How does a small protein get a grip on the edge of a beta sheet? The backbone there offers hydrogen bonds, but water can satisfy those too, and the neighboring surface mixes greasy side chains with charged ones that are costly to bury. That is the problem posed by this site on a DUF559 domain-containing protein from an unclassified Phenylobacterium.

The target sequence: MPRNASTAQARSLRARQTNAEAYLWAALRNRQLGGWKWRRRVGIGPFVVDFLCIEARLVIELDGAGHAERRDHDALRTAMLAAHRLRVIRFWNHVVFEGRESVCDAILAACDGERGAAPSP

The starting design, a 64-residue minibinder: QYRIEIERKNGLWFVAVYMEDASSSSKKKLKKNSKPIEMYGFSNEDDAKKKAKILKKLFKKLLK

Predicted complex (target, then binder):
């Protein structure tokens, strides 16, 4: 009656099934993506954004994350973020689960374009 | 004041929202690679098209 595989499997399934925010954060944290510093759950005006990179002036929001439920307010949220000189990129949860590498590539491209540096080979 | 485009980048489909400011240097940047203020990434074109329709309806409300 070894329970090691069942315990590890349960932790792995919960990590993949709990939310896309944690899954994406695992790739963003500690400057893992191109050396850019990301922060989670940052307050900006009346809103809390999922991820913020101050240096790139870029916000990432995941649809279906616990705090981003109201789509009617997307335009107001975007206008407020633009007033703070912040751009926003939104992804659906399933897009993150199914193609985190593509999501990270898009995020990195957006960050690098902010510096004006050409991509290096 | 808002322009919505569907773009393919990095293996994903994006709905990109551009805001145009009528009163300033935004006009000077409009022709060149202006950056969208908002993008929505999808794994397929149909989902991007559906979101673009929703956003167009929302922007109609905001312009009332």
């Amino acid at each position: 009656m070894p329970r090691n595989a069942s315990t590890a499997q349960a932790r792995s399934l919960r990590a993949r099934q709990t939310n896309a925010e944690a899954y994406l954060w695992a790739a963003l944290r500690n400057r893992q993506l191109g050396g850019w510093k990301w922060r989670r759950r940052v307050g900006i005006g009346p809103f809390v954004v999922d991820f913020l990179c101050i240096e790139a002036r870029l916000v990432i929001e995941l649809d279906g994350a616990g705090h981003a439920e109201r789509r009617d307010h997307d335009a107001l949220r975007t206008a407020m973020l633009a007033a703070h000189r912040l751009r926003v990129i939104r992804f659906w949860n399933h897009v993150v689960f199914e193609g985190r590498e593509s999501v990270c590539d898009a995020i990195l491209a957006a960050c690098d374009g902010e510096r004006g540096a050409a991509p290096s080979p | 004041q808002y322009r919505i485009e569907i773009e393919r980048k990095n293996g994903l489909w994006f709905v990109a929202v551009y805001m145009e400011d009528a009163s300033s240097s935004s006009k000077k940047k409009l022709k060149k690679n202006s950056k969208p203020i908002e993008m929505y990434g999808f794994s397929n074109e149909d989902d991007a098209k559906k979101k673009a329709k929703i956003l167009k309806k929302l922007f109609k409300k905001l312009l009332k």

Every structure and binding effect described here is a computed prediction, and nothing has been measured. In the starting model, the binder's third strand pairs with the backbone of the target's V88 and R90. Each step edits the best design so far, and edits are carried forward only if the result scores above it.

What happens with K35S + E38D? The binder's loop residue K35 rests against the target's R87, hydrogen bonds to the G113 backbone and forms a salt bridge with E114. On the third strand, E38 engages the target's T78, V88 and R90. The variant scores far below the start, and it cannot be placed reliably on the target. Serine probably cannot replace lysine's reach and charge, though the shorter acid may also contribute.

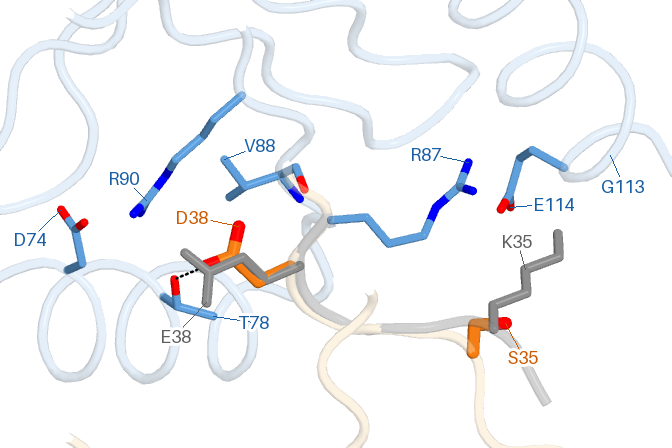
K35S + E38D beside the target's T78, R90, G113 and E114, with old side chains gray, new ones orange and target residues blue. The close-ups each come from a single predicted structure, whose polar contacts are dashed; the text follows the consensus of the predictions, so the two can differ.

How does M39Y + Y40E fare on the third strand? The binder's M39 pairs with the target's backbone and lies against I89, while Y40 hydrogen bonds to the target's R90. This is a poorer predicted binder. Y39 keeps methionine's contacts, and E40 finds a hydrogen bond to the target's W92 but sits near its D63. Repulsion between the acids is a plausible cost, although neither edit is tested alone.

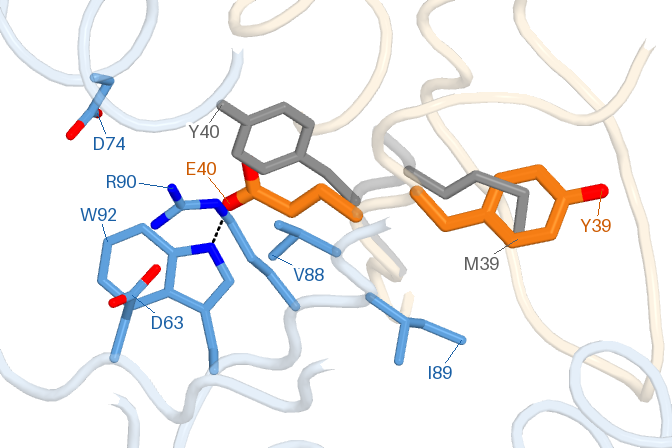
M39Y + Y40E with the target's D63, I89, R90 and W92.

What does F14V do on the second strand, where the binder's phenylalanine nestles against the target's F91 and A106? It scores below the starting design. Valine makes no lasting contact with the target. It is still hydrophobic, but apparently too short to reach the patch that the ring covers.

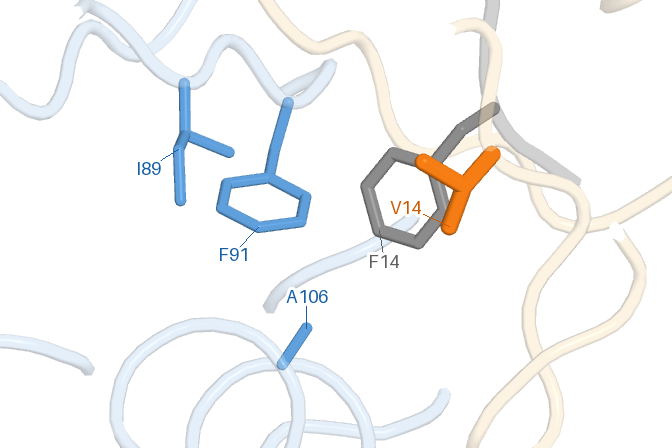
F14V with the target's I89, F91 and A106.

What about L12P + K35F + I37T? On the second strand, the binder's L12 meets the target's F91, S102 and V103. K35 holds its salt bridge, and I37 leans on the target's T78 while pairing with V88. The result is a far poorer predicted binder, with no dependable bound arrangement. Proline can disrupt a strand, phenylalanine removes a charge and threonine gives up greasy surface, so any of them could be responsible.

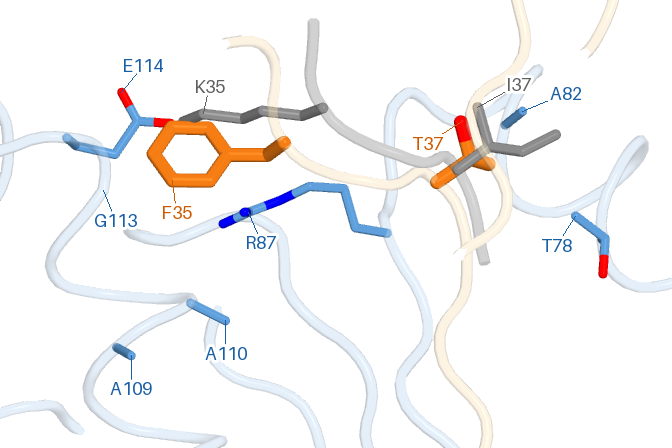
K35F and I37T with the target's T78, A82, R87 and E114.

Does E38D + Y40R change the picture? Both original residues engage the target's R90, the glutamate by a salt bridge and the tyrosine by a hydrogen bond. The variant scores about level with the start and is not kept. D38 preserves glutamate's contacts, while R40 gains a salt bridge to the target's D74, perhaps offset by the positive R90 nearby. Aspartate's fit here points toward K35S as the likelier problem in the first step.

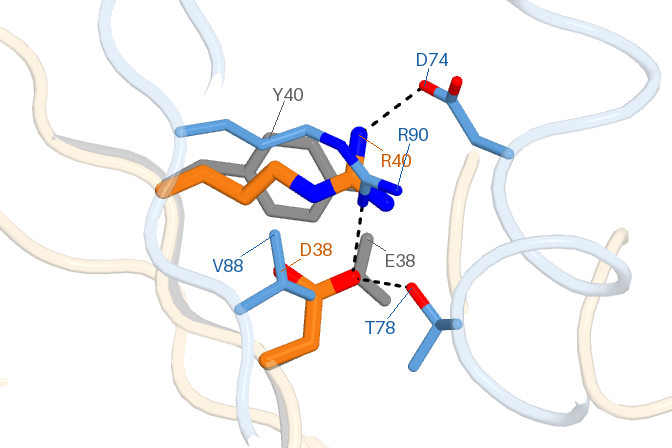
E38D + Y40R with the target's D74, T78, V88 and R90.

What comes of S43L, in a binder loop where serine only grazes the target's H94 and V95? It scores above the start and becomes the best design so far. Leucine settles against the target's V95 and E98. The likely gain is a larger nonpolar side chain covering surface that serine leaves open.

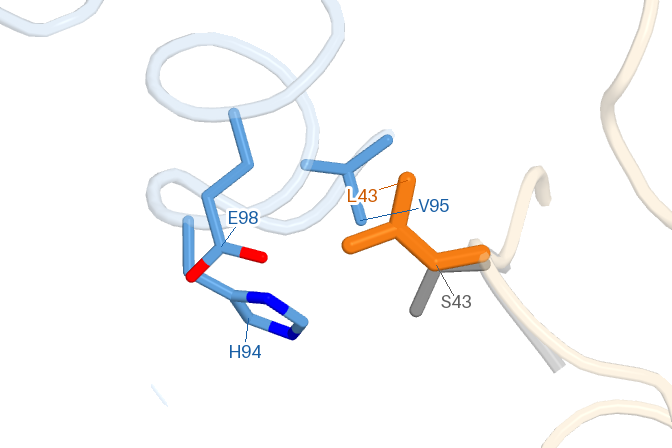
S43L with the target's H94, V95 and E98.

How does G11K + F59Y compare? The binder's loop residue G11 brushes the target's S102, and F59, on the binder's helix, has no stable partner across the interface. The pair gives a better predicted binder, and both edits are carried forward. Yet K11 still only brushes S102, and Y59 hardly reaches the target's T78. The contacts do not explain the gain.

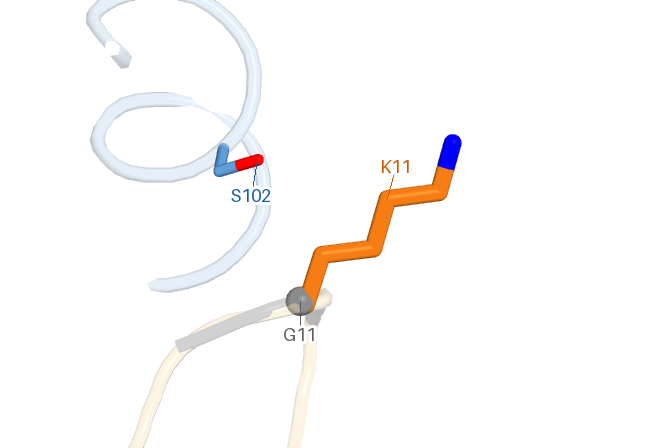
G11K with the target's S102.

What follows from N10D + M39Y? The binder's loop residue N10 hydrogen bonds through its backbone to the target's S102 and rests on D105 and A106, while M39 lies against the target's I89. The variant falls far below the best design so far, and its placement is uncertain. An acid beside D105 may be repelled. However, M39Y has now appeared in two poorer designs, so its bulk is also suspect.

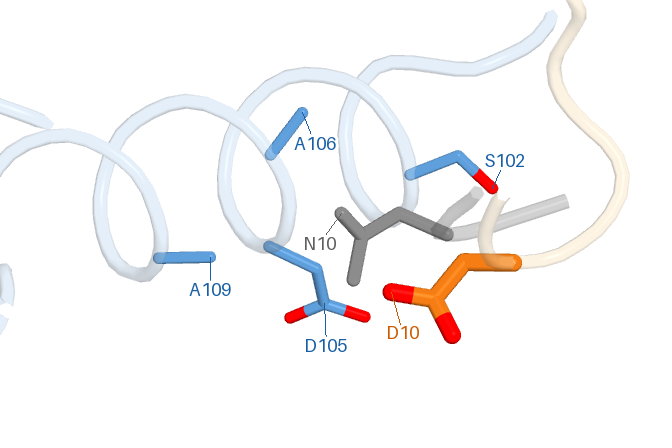
N10D, with the variant laid onto the earlier design's pose, near the target's S102, D105 and A106.

What is the effect of Y40N + F42M, which replaces the binder's rings lying against the target's R90 and W92, respectively? Predicted binding is essentially unchanged, and the pair is not kept. N40 only skims R90, and M42 only skims the target's V95, while the binder's E38 regains contact with the target's V88. Neither ring seems essential in this setting.

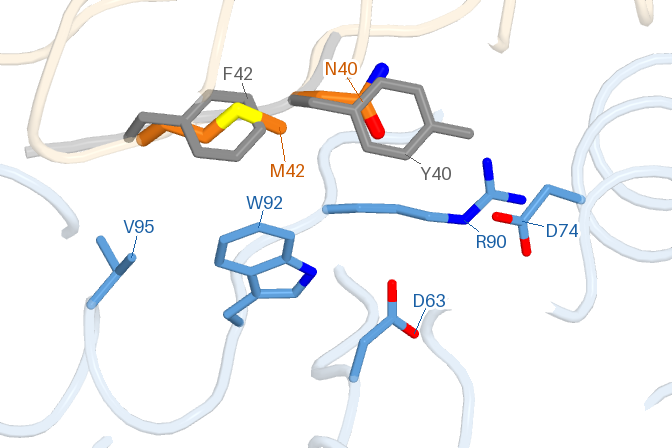
Y40N + F42M with the target's R90, W92 and V95.

Where does L12M + L43V + L62I land? The binder's L12 now sits on the target's S102 and V103, L43 on its H94, V95 and E98, and the helix residue L62 just reaches its A75. These conservative edits score far below the best design so far. M12 adds contact with the target's F91 and I62 changes little, but V43 retains only V95. Lost reach at position 43 would fit the earlier serine result, though the blame cannot be assigned.

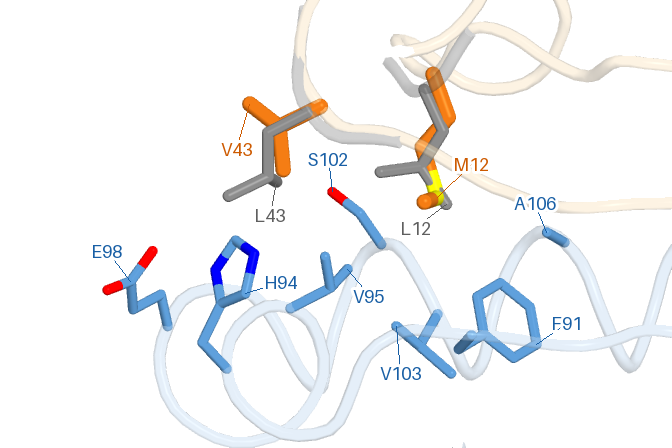
L12M and L43V with the target's F91, H94, V95, E98, S102 and V103.

What about N10H + Y40N + L58A? The binder's N10 lies by the target's S102, D105 and A106, Y40 bonds to its R90, and the helix residue L58 presses on its A75. This is a better predicted binder, and all three edits stay. H10 keeps asparagine's contacts, while N40 and A58 make only glancing ones. Elsewhere, the binder's D47 now meets the target's W92, and its K51 forms a salt bridge with the target's D74. Smaller side chains may let the helix settle differently, but no single edit can claim the credit.

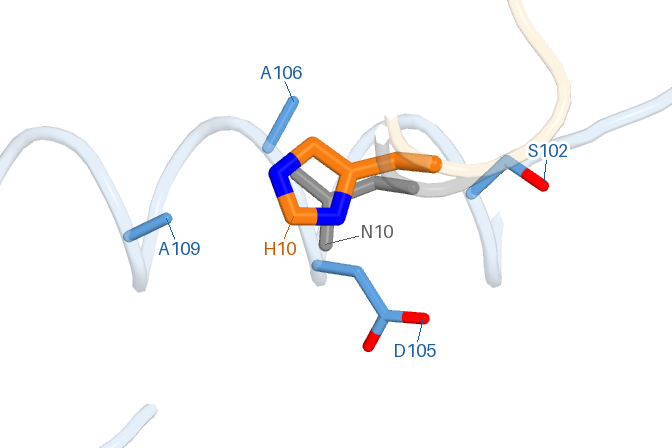
N10H with the target's S102, D105 and A106.

How does G41M + Y59L turn out? The binder's G41 pairs with the backbone of the target's R90, and Y59 now rests on the target's A75. The variant scores below the best design so far. M41 keeps the pairing and reaches the target's I89, F91 and A106, but the binder's F14 loses F91, and L59 scarcely meets A75. Methionine may compete with F14 for space, or the cost may lie in losing tyrosine.

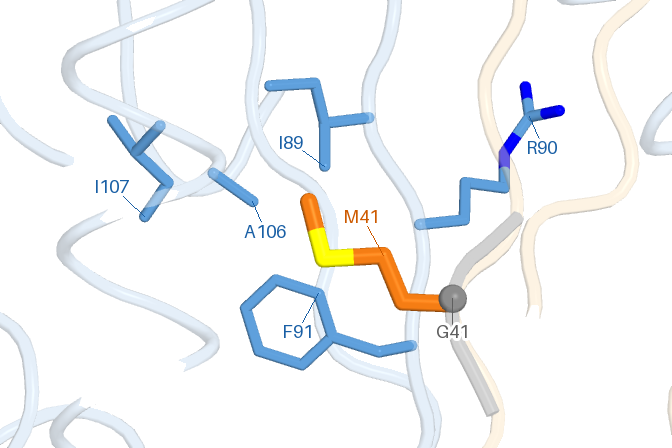
G41M with the target's I89, R90, F91 and A106.

What, then, does Y59L do alone, replacing the ring that lies on the target's A75? It too is a poorer predicted binder. Leucine makes only slight contact there, and the binder's L62 loses the target's L76, suggesting that tyrosine helps seat the helix. This edit could account for the previous result, leaving the effect of G41M unresolved.

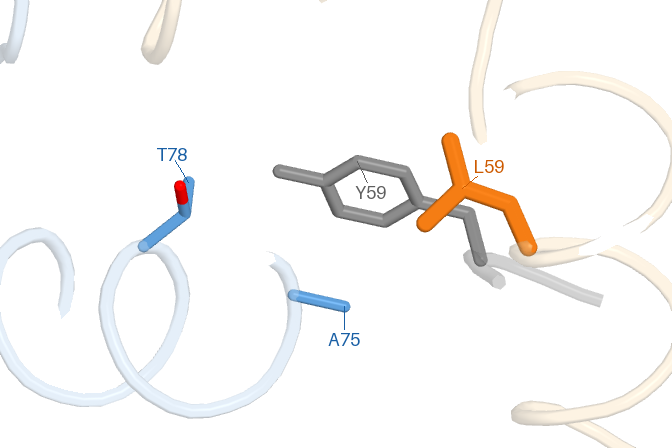
Y59L with the target's A75 and T78.

What happens when L43F puts a ring where the binder's leucine meets the target's V95 and E98? The two designs score about the same, so leucine stays. Phenylalanine keeps those contacts and adds the target's H94 and G99. Leucine may already capture most of what this patch offers, and a wider footprint need not improve predicted binding.

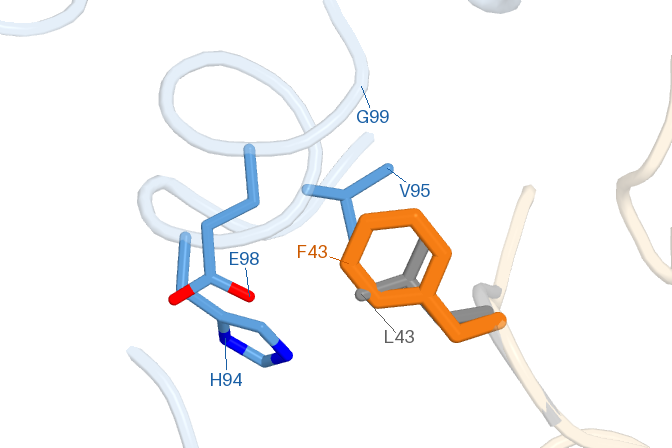
L43F with the target's H94, V95, E98 and G99.

How does L12V + E38D + F42K fare? The binder's L12 contacts the target's S102 and V103, E38 its T78, V88 and R90, and F42 its W92. The combination scores far below the best design so far and yields no trustworthy complex. Since E38D and the loss of the F42 ring were each tolerated in other company, the short valine or the new charge may be at fault, or the edits may compound one another.

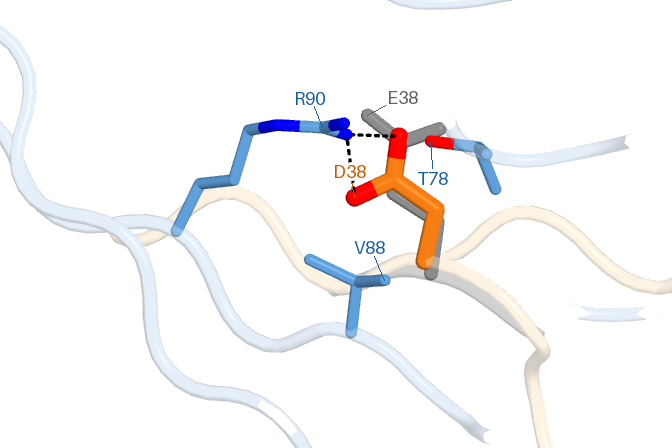
E38D with the target's T78, V88 and R90.

What results from F14L + E38I + L62S? The binder's F14 covers the target's F91 and A106, E38 bonds to its T78 and R90, and L62 lies along its A75 and L76. The variant is a poorer predicted binder. L14 and S62 lose steady contact, and I38 can make neither the hydrogen bond nor the salt bridge. Each loss could contribute, and the one at position 14 echoes F14V.

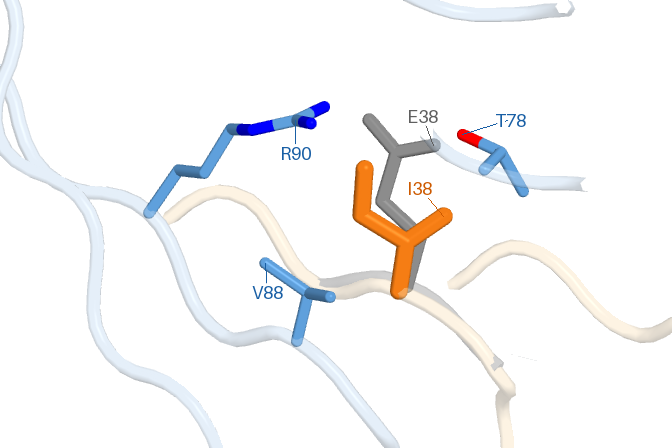
E38I with the target's T78, V88 and R90.

What does S23G + L30A do to binder loop residues that have no regular contact with the target? It scores on a par with the best design so far and is not kept. The new residues also stay clear of the interface, which probably explains the lack of change.

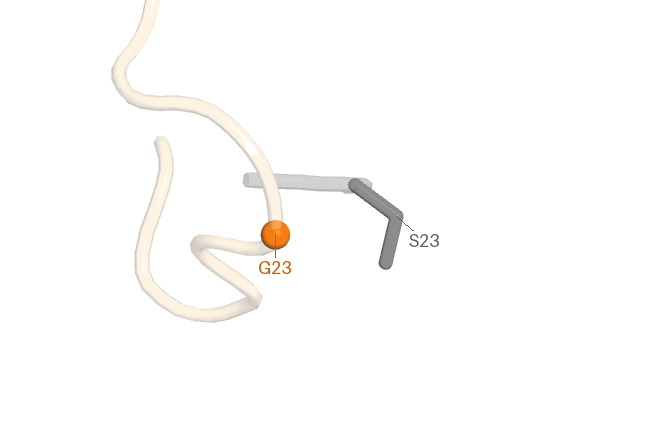
S23G, with the old binder laid onto the new pose and no target residue close enough to draw.

The best design overall carries N10H + G11K + Y40N + S43L + L58A + F59Y. It is a far better predicted binder than the start, and its interface is modelled with confidence.

Its sequence: QYRIEIERKHKLWFVAVYMEDASSSSKKKLKKNSKPIEMNGFLNEDDAKKKAKILKKAYKKLLK

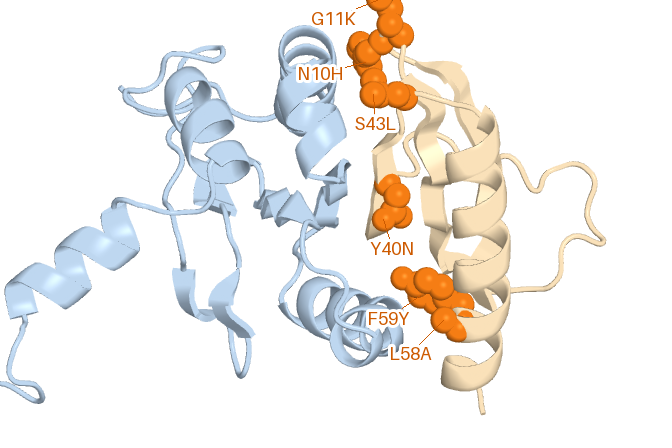
The whole final complex, with the target pale blue, the binder pale orange and side chains that differ from the start as orange spheres.

The predictions favor a binder that pairs with the target's V88 and R90 through the backbone of positions 37, 39 and 41, then surrounds that seam with side chains long enough to reach their partners. The clearest evidence comes from single edits: phenylalanine at 14 against the target's F91 and A106, leucine or phenylalanine at 43 against its V95 and E98, and tyrosine at 59 against its A75.

Combined edits suggest, less firmly, keeping leucine at binder positions 12 and 62, lysine at 35 for the target's E114, and an acid at 38 for its T78 and R90. Positions 40 and 58 can accept smaller residues. The predictions argue against shortening the side chain at 14 and, more tentatively, against valine at 43, proline in the second strand, tyrosine at 39, and acids facing the target's D63 or D105.